# Mutating a minibinder against a PD(D/E)XK endonuclease domain

The target was a PD(D/E)XK endonuclease domain-containing protein from a Chloroflexota bacterium.

Target sequence: MESQMKRDTNLIGDLTEIEVTRALLRSGRRLLKPLASSERYDIAIDNGDGSLTRVQCKTGVLTAGRIVFRVCSTDGRRPRGVPYVGFVDAFAIFCPQNGKSYLVPLSVVANCRTMSALRAVPALNNQKRGIREAAEFEITSK

Starting binder sequence: MEEKRKKVIELAEKIIALGDVDFDEDNPIIYLLHYAYKVYMGEPIDPEDIDELIEEAEEVLEEMQ

Co-folded model of the target and the binder:
């Protein structure tokens, strides 16, 4: 009998953090890890000028050409989460379906309360304003 | 329950495919996506919420077509 997917939720999150870390390192970024598990961010990028970028890792799910991710923290029972403003500077998104990672400044999704998305497939017939194109945020190797 | 979880995913994919979603507001589409995300991640969903969610999502889909 196969294992239930409920235990796999923790694994999915762990793999996301690993893949994001790998992508950020391969892009030439220097990374720091908070010692305390109570911090609201998972990784810090050392920018080299005395500043840090605090990064929260999220799994991005590819759905109908968009990579959808949560922009709030939840306890798993309610849609209302705790906002990241003031504690996080960016989201790092790993999409398991396409194997790519993205670094999205918090300002890009600051108006989103619960979910946000990146467009992974350009809309040939859609020229709407405010499109968050995934390719603009892709973490690429140096 | 498995059938309903699959239905949530199906509805989310159809609605997203038909048009732009306004992520700057909490609306029925955002709630659908939140629950679809829970299904993808294997997170628990309150059974009472899922029936209401499916009904609302089907109404949204009908209006978009």
């Amino acid at each position: 009998m196969e294992s239930q997917m409920k235990r796999d939720t923790n694994l999915i999150g762990d793999l996301t953090e690993i893949e994001v870390t790998r992508a950020l390192l391969r892009s030439g970024r220097r990374l720091l890890k908070p010692l305390a598990s109570s911090e609201r961010y998972d990784i810090a990028i050392d920018n080299g000028d005395g500043s840090l970028t605090r990064v929260q890792c999220k799994t991005g799910v590819l759905t109908a050409g968009r990579i959808v991710f949560r922009v709030c923290s939840t306890d798993g029972r309610r849609p209302r989460g705790v906002p990241y403003v003031g504690f996080v500077d960016a989201f790092a998104i790993f999409c398991p379906q396409n194997g790519k990672s993205y670094l999205v400044p918090l300002s890009v999704v600051a108006n989103c309360r619960t979910m946000s998305a990146l467009r992974a497939v350009p809309a040939l017939n859609n020229q709407k304003r405010g499109i968050r194109e995934a390719a603009e945020f892709e973490i690429t190797s140096k | 329950m498995e059938e309903k979880r699959k239905k949530v995913i199906e509805l989310a994919e159809k609605i997203i495919a038909l048009g732009d979603v306004d992520f700057d507001e909490d609306n029925p589409i955002i709630y659908l996506l939140h629950y679809a995300y829970k299904v993808y991640m294997g997170e628990p969903i309150d059974p009472e919420d899922i029936d209401e969610l499916i009904e609302e999502a089907e109404e949204v889909l009908e209006e978009m077509q």

All structures and binding effects here were predicted rather than measured, and they may be mistaken.

## Helix 2 and its flanking loops

Step 1 introduced I16V+Y37F into the starting binder, the first template. In helix 1, I16 rested against target A64 and R66. In helix 2, Y37 hydrogen-bonded to the backbone of target T59 and lay among target V61, V68, F69, R70 and M115. Predicted binding fell sharply. No reliable binding pose emerged, so new contacts could not be assigned. Phenylalanine lacks the hydroxyl needed for that hydrogen bond, a plausible cause, although the smaller valine may also have contributed.

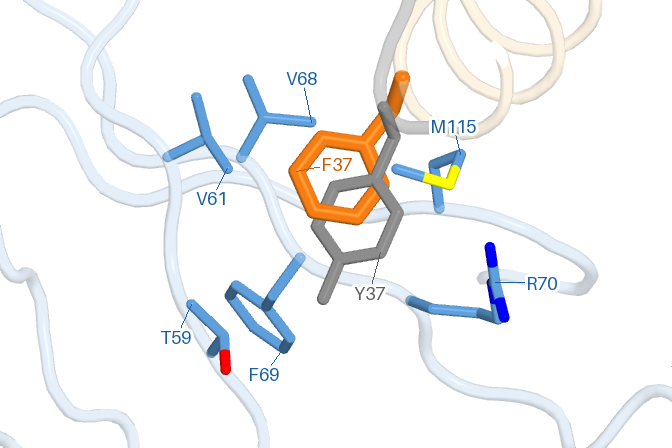
Y37F overlaid on the template pose, with the old side chain gray, the new one orange and target residues, including T59, V68 and M115, blue. Dashes in these pictures mark polar contacts in a single prediction; the text follows the consensus of the predictions, so the two can differ.

Step 2 tested D20I+Y37N+E43V. Besides Y37, it replaced loop residues that formed salt bridges: D20 with target R66 and K128, and E43 with target R70. The mutations were predicted to render the binder far less potent than the template. Its placement became uncertain, probably because charge pairing and aromatic packing were removed together.

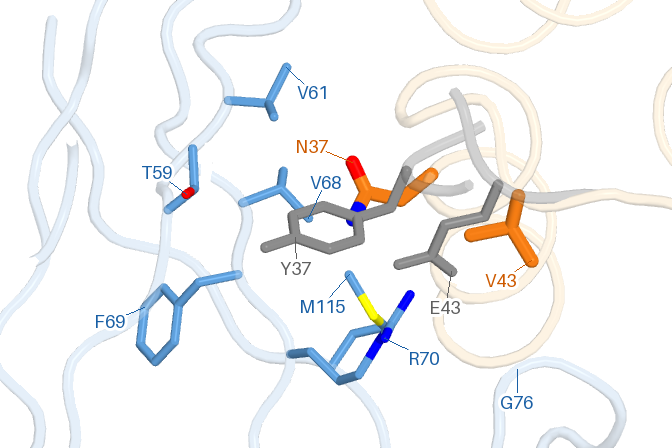
Y37N+E43V overlaid on the template pose, near target T59, V68 and R70.

Step 3, D24L+G42L, altered both loops. D24 touched target N111 and paired with target R132, while the backbone of G42 hydrogen-bonded to target T9. Upon mutation, the complex was expected to form far less readily. No dependable structure resulted. Glycine permits backbone angles that leucine disfavors, so its loop may have been strained.

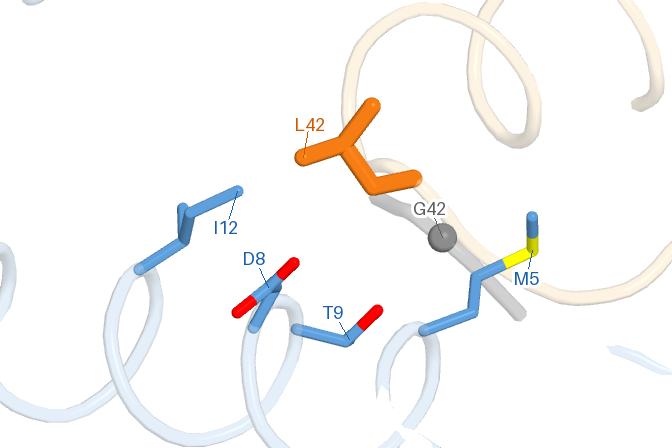
G42L beside target M5, D8, T9 and I12.

Step 4 made E13K+Y37H. E13, in helix 1, only grazed target T63 and A64, whereas Y37 lay across the target's strands. Computed binding dropped steeply, leaving no trustworthy pose. Histidine is shorter and more polar than tyrosine, and perhaps could neither fill the site nor reach the backbone of target T59.

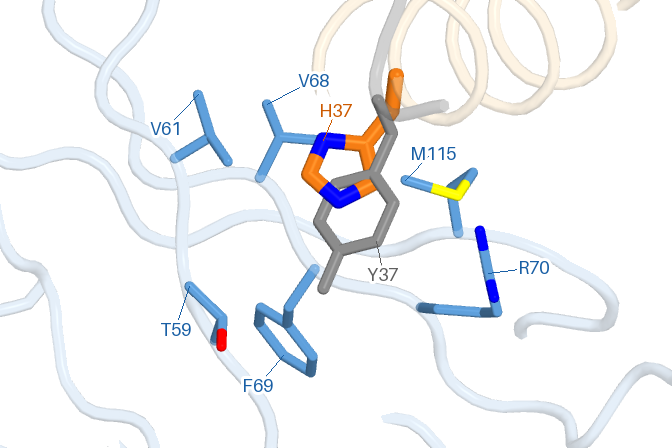
Y37H overlaid on the template pose, among target T59, V61 and M115.

Step 5 combined E13H+D26E+M41E. E13 was peripheral, loop residue D26 touched target R113 and hydrogen-bonded to target T114, and M41 in helix 2 met target I12 and T59. The modelled binder was much less potent than the template and could not be placed reliably. A carboxylate beside the nonpolar target I12 was one possible penalty.

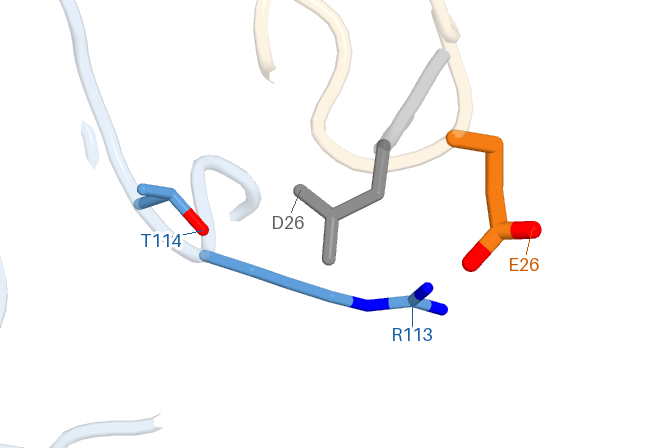
D26E overlaid on the template pose, beside target R113 and T114.

Step 6, D26S+Y37L+G42Y, replaced residues that hydrogen-bonded to target T114, T59 and T9, respectively. The predicted complex formed far less readily, and its geometry was unresolved. Leucine offered neither the ring nor the hydroxyl of Y37, although its effect could not be separated from the loop changes.

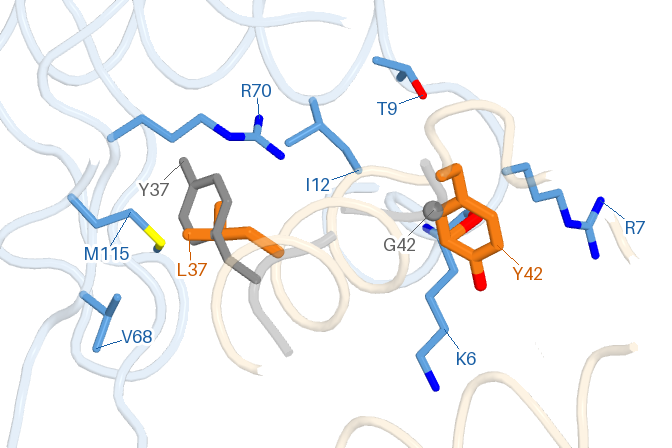
Y37L+G42Y with target T9, I12, V68 and M115.

Step 7 introduced I30Y+K38E+E43K. In helix 2, I30 contacted target T114 and M115, and K38 sat near the like-charged target R70, the partner of E43. Predicted binding declined greatly, with no credible pose. Any relief from K38E may have been outweighed by repulsion at position 43 or crowding at position 30. The starting design remained the template.

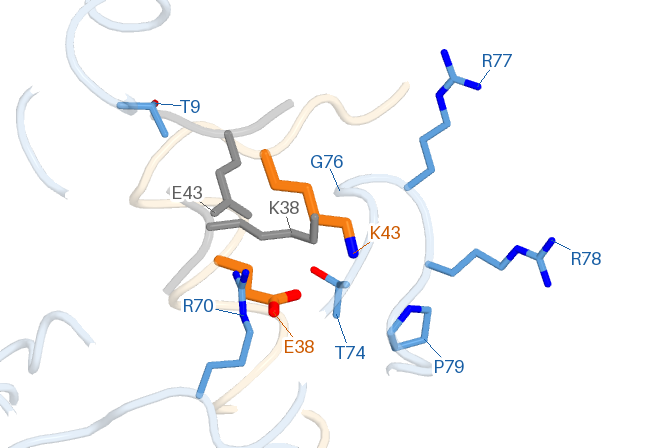
K38E+E43K overlaid on the template pose, near target T9, R70 and R77.

## Helix 1 and the rim of the interface

Step 8 made I16L+I30V, where I16 had touched target A64 and R66, and I30 target T114 and M115. The pair was predicted to render the binder more potent, and this variant became the template. L16 kept the same neighbors and added a backbone hydrogen bond to target R66, while V30 retained only target M115. Binder Y40 gained packing and a hydrogen bond with target T63. The reshaped nonpolar side chains may have seated the helices better, but neither mutation could be credited alone.

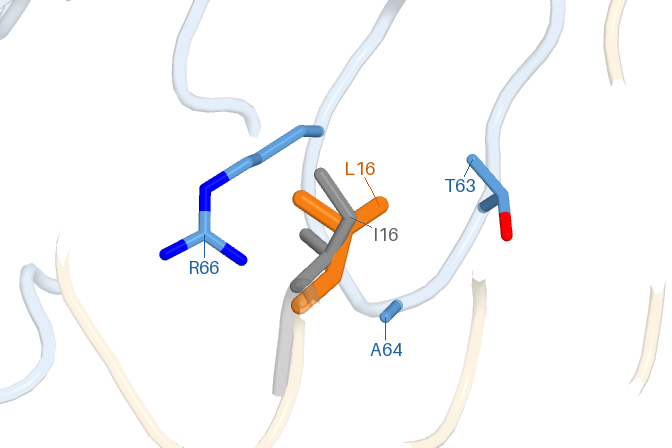
I16L beside target T63, A64 and R66.

Step 9 tested E2I+Y40L. E2, in helix 1, had no persistent target contact, while Y40, in helix 2, lay against target V61 and T63 and hydrogen-bonded to the latter. Upon mutation, the modelled complex formed much less readily. No reliable pose remained. Loss of the aromatic ring at position 40 seemed the likelier cause.

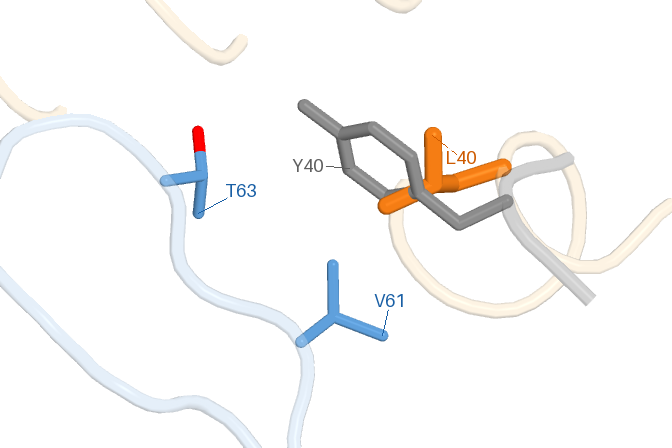
Y40L overlaid on the template pose, beside target V61 and T63.

Step 10 combined D24E+V39I+D49E. Loop residue D24 met target N111 and R132, whereas V39 in helix 2 and D49 in helix 3 had no lasting target partners. Predicted binding rose, and all three mutations were carried forward. E24 still touched target N111 but lost the salt bridge, and I39 and E49 remained outside the interface. Binder D26 lost a salt bridge to target R80, and Y40 left target T63. The backbone of G19 gained a hydrogen bond to target R66, which may have helped, but the contacts did not clearly explain the improvement.

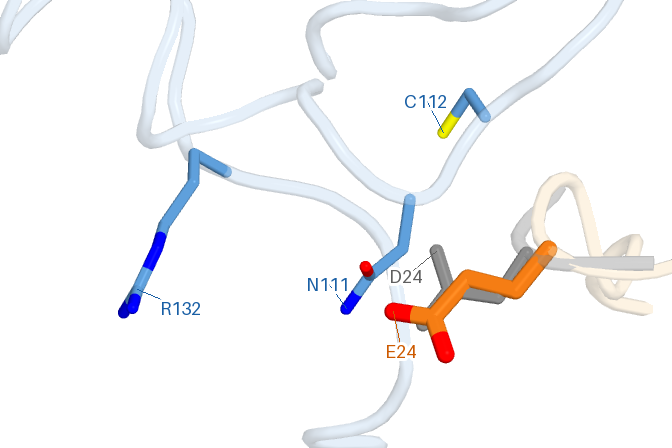
D24E with target N111, C112 and R132.

## Around target T9 and R70

Step 11 introduced M41V+G42Y+E43D where helix 2 ran into a loop. M41 contacted target I12 and T59, G42 brushed target T9, and E43 paired with target R70. The binder was expected to be far less potent than the template. Yet V41 and D43 kept those partners, Y42 reached target D8 and I12, and the backbones at 41 and 42 hydrogen-bonded to target T9. Further contacts appeared elsewhere. These gains left the decline unexplained, although valine's poor helix propensity or the loss of glycine may have imposed strain.

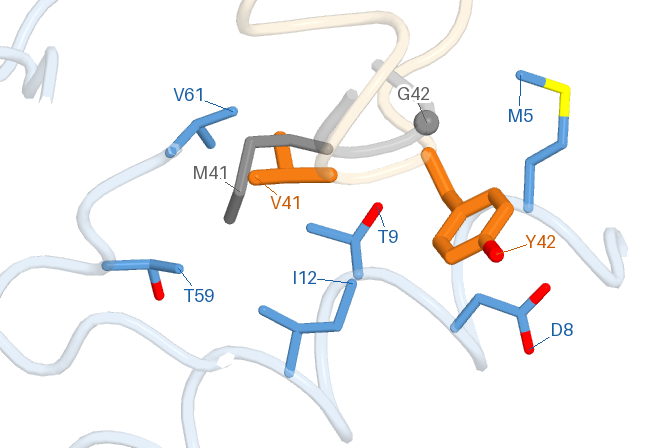
M41V+G42Y near target D8, T9, I12 and T59.

Step 12, Y40N+E43D, shortened the residues facing target V61 and R70, respectively. The computed complex formed less readily. Both contacts survived, and D43 added a hydrogen bond to target T9, but it also lay near target D75. Repulsion between these acids, or poorer coverage of target V61 by asparagine, could have been responsible.

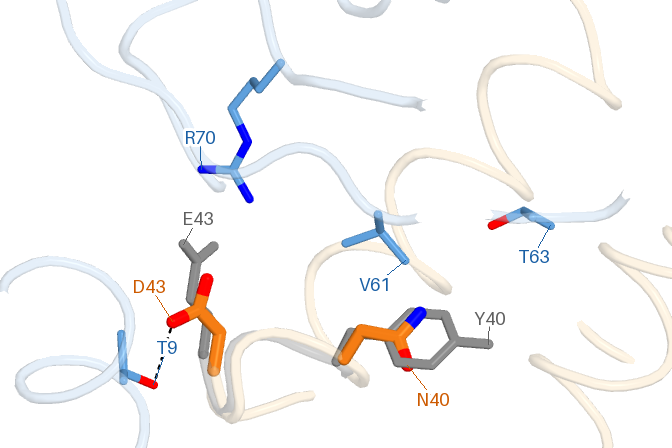
Y40N+E43D with target T9, V61, T63 and R70.

Step 13 made K7R+Y31K+H34Y. K7 in helix 1 and Y31 in helix 2 had no stable target contacts, while H34 hydrogen-bonded to target R70 and touched target T114 and M115. Predicted binding increased, and the variant became the template. Y34 contacted only target M115. Binder F23 gained target I131, and L16 lost its packing against target R66. A larger, less polar ring may have suited the target methionine, though the contacts gave no clear explanation and H34Y was not tested alone.

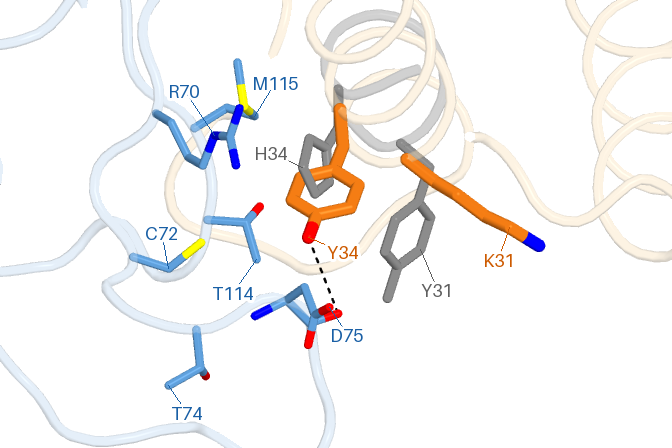
Y31K+H34Y near target R70, T114 and M115.

## The loop after helix 1 and the face of helix 2

Step 14 tested F23Y+E24D+E43Q. Loop residue F23 nestled against target M115, S116, A117 and I131, E24 touched target N111, and E43 paired with target R70. The mutations were predicted to leave the binder far less potent. Y23 exchanged target I131 for target C112, D24 kept its neighbor, and Q43 only skimmed target M5 and T9. The lost salt bridge and the added hydroxyl at position 23 were both plausible causes.

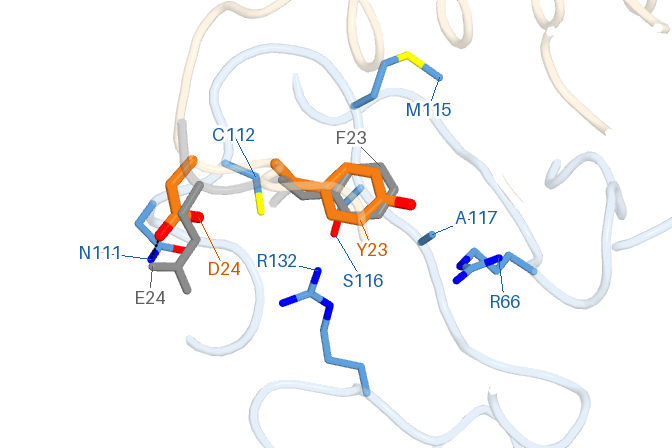
F23Y+E24D with target N111, C112, M115 and A117.

Step 15, F23L+E43Q, replaced the same loop phenylalanine and the same partner of target R70. Upon mutation, the complex was expected to form far less readily. L23 touched target S116 and A117 but no longer target M115 or I131, and Q43 made no salt bridge. Because steps 14 and 15 shared E43Q, the missing charge could have accounted for both declines, leaving the importance of the ring uncertain.

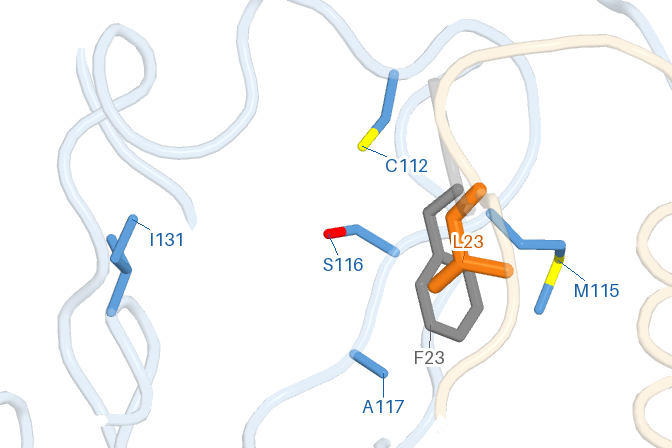
F23L near target M115, S116, A117 and I131.

Step 16 combined D20M+D26E+E43S in the loops. D20 now paired with target R66 and R119, D26 grazed target R113, and E43 paired with target R70. Computed binding fell sharply. M20 and S43 made only glancing contacts, while E26 gained a salt bridge to target R113. The new pairing apparently could not replace those lost.

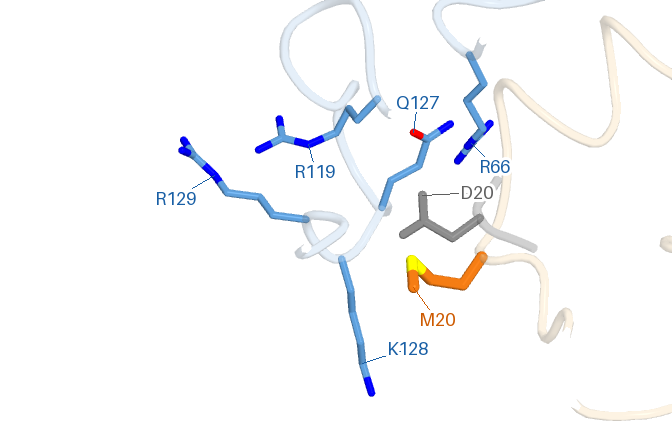
D20M with target R66, R119 and Q127.

Step 17 introduced Y40R+M41K in helix 2. Y40 covered target V61, and M41 lay against target I12 and T59, its backbone hydrogen-bonded to target T9. The modelled binder was much less potent than the template. R40 added a hydrogen bond to target T63, but K41 lost target T59, Y37 lost target V68, and D20 lost target R119. Positive charges probably suited this largely nonpolar patch poorly.

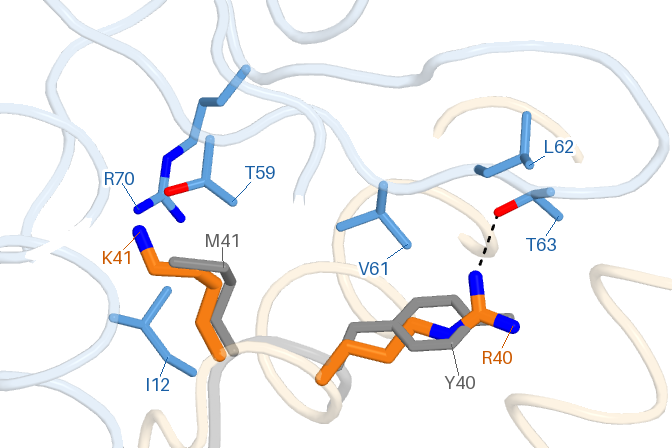
Y40R+M41K beside target I12, T59, V61 and T63.

Step 18 made D20N+E24L+Y34F. D20 paired with target R66 and R119, E24 touched target N111, and Y34 rested on target M115. The predicted complex formed less readily. L24 and F34 preserved their contacts, whereas N20 merely brushed target N125 and Q127. As with methionine in step 16, losing the charge at position 20 was a likely cost, though it was never isolated.

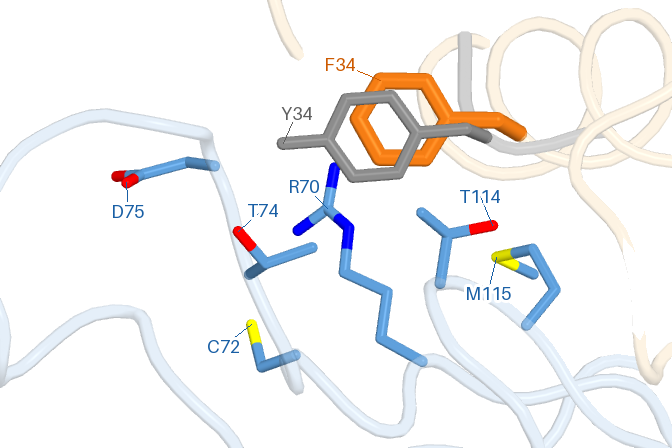
Y34F near target R70, T114 and M115.

## The whole interface

The best design was the template from step 13, carrying K7R+I16L+D24E+I30V+Y31K+H34Y+V39I+D49E. It was predicted to bind far better than the starting design, with a confidently modelled interface.

Final binder sequence: MEEKRKRVIELAEKILALGDVDFEEDNPIVKLLYYAYKIYMGEPIDPEEIDELIEEAEEVLEEMQ

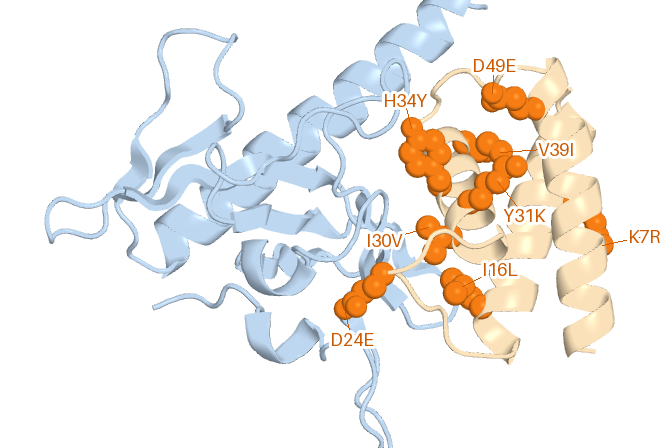
The final complex, with the target pale blue, the binder pale orange and side chains that differ from the start as orange spheres.

The predictions favored a nonpolar, aromatic center flanked by acidic loops, although each preference was inferred from combined mutations. At the center, binder Y37 supplied a ring to cover the target's strands and a hydroxyl to reach the backbone of target T59. Y40 and M41 extended this surface over target V61 and I12, followed by the flexible G42. F23, V30 and Y34 gathered around target M115, while L16 lay against target T63 and A64, and the backbones of L16 and G19 engaged target R66. At the flanks, the predictions favored aspartate at position 20 for target R66 and R119, and glutamate at position 43 for target R70.

They disfavored variants that replaced Y37 or F23, neutralized either flanking acid, put bulk at position 42, or placed smaller or charged side chains at positions 40 and 41. Extra contacts elsewhere did not rescue predicted binding when these features were disturbed.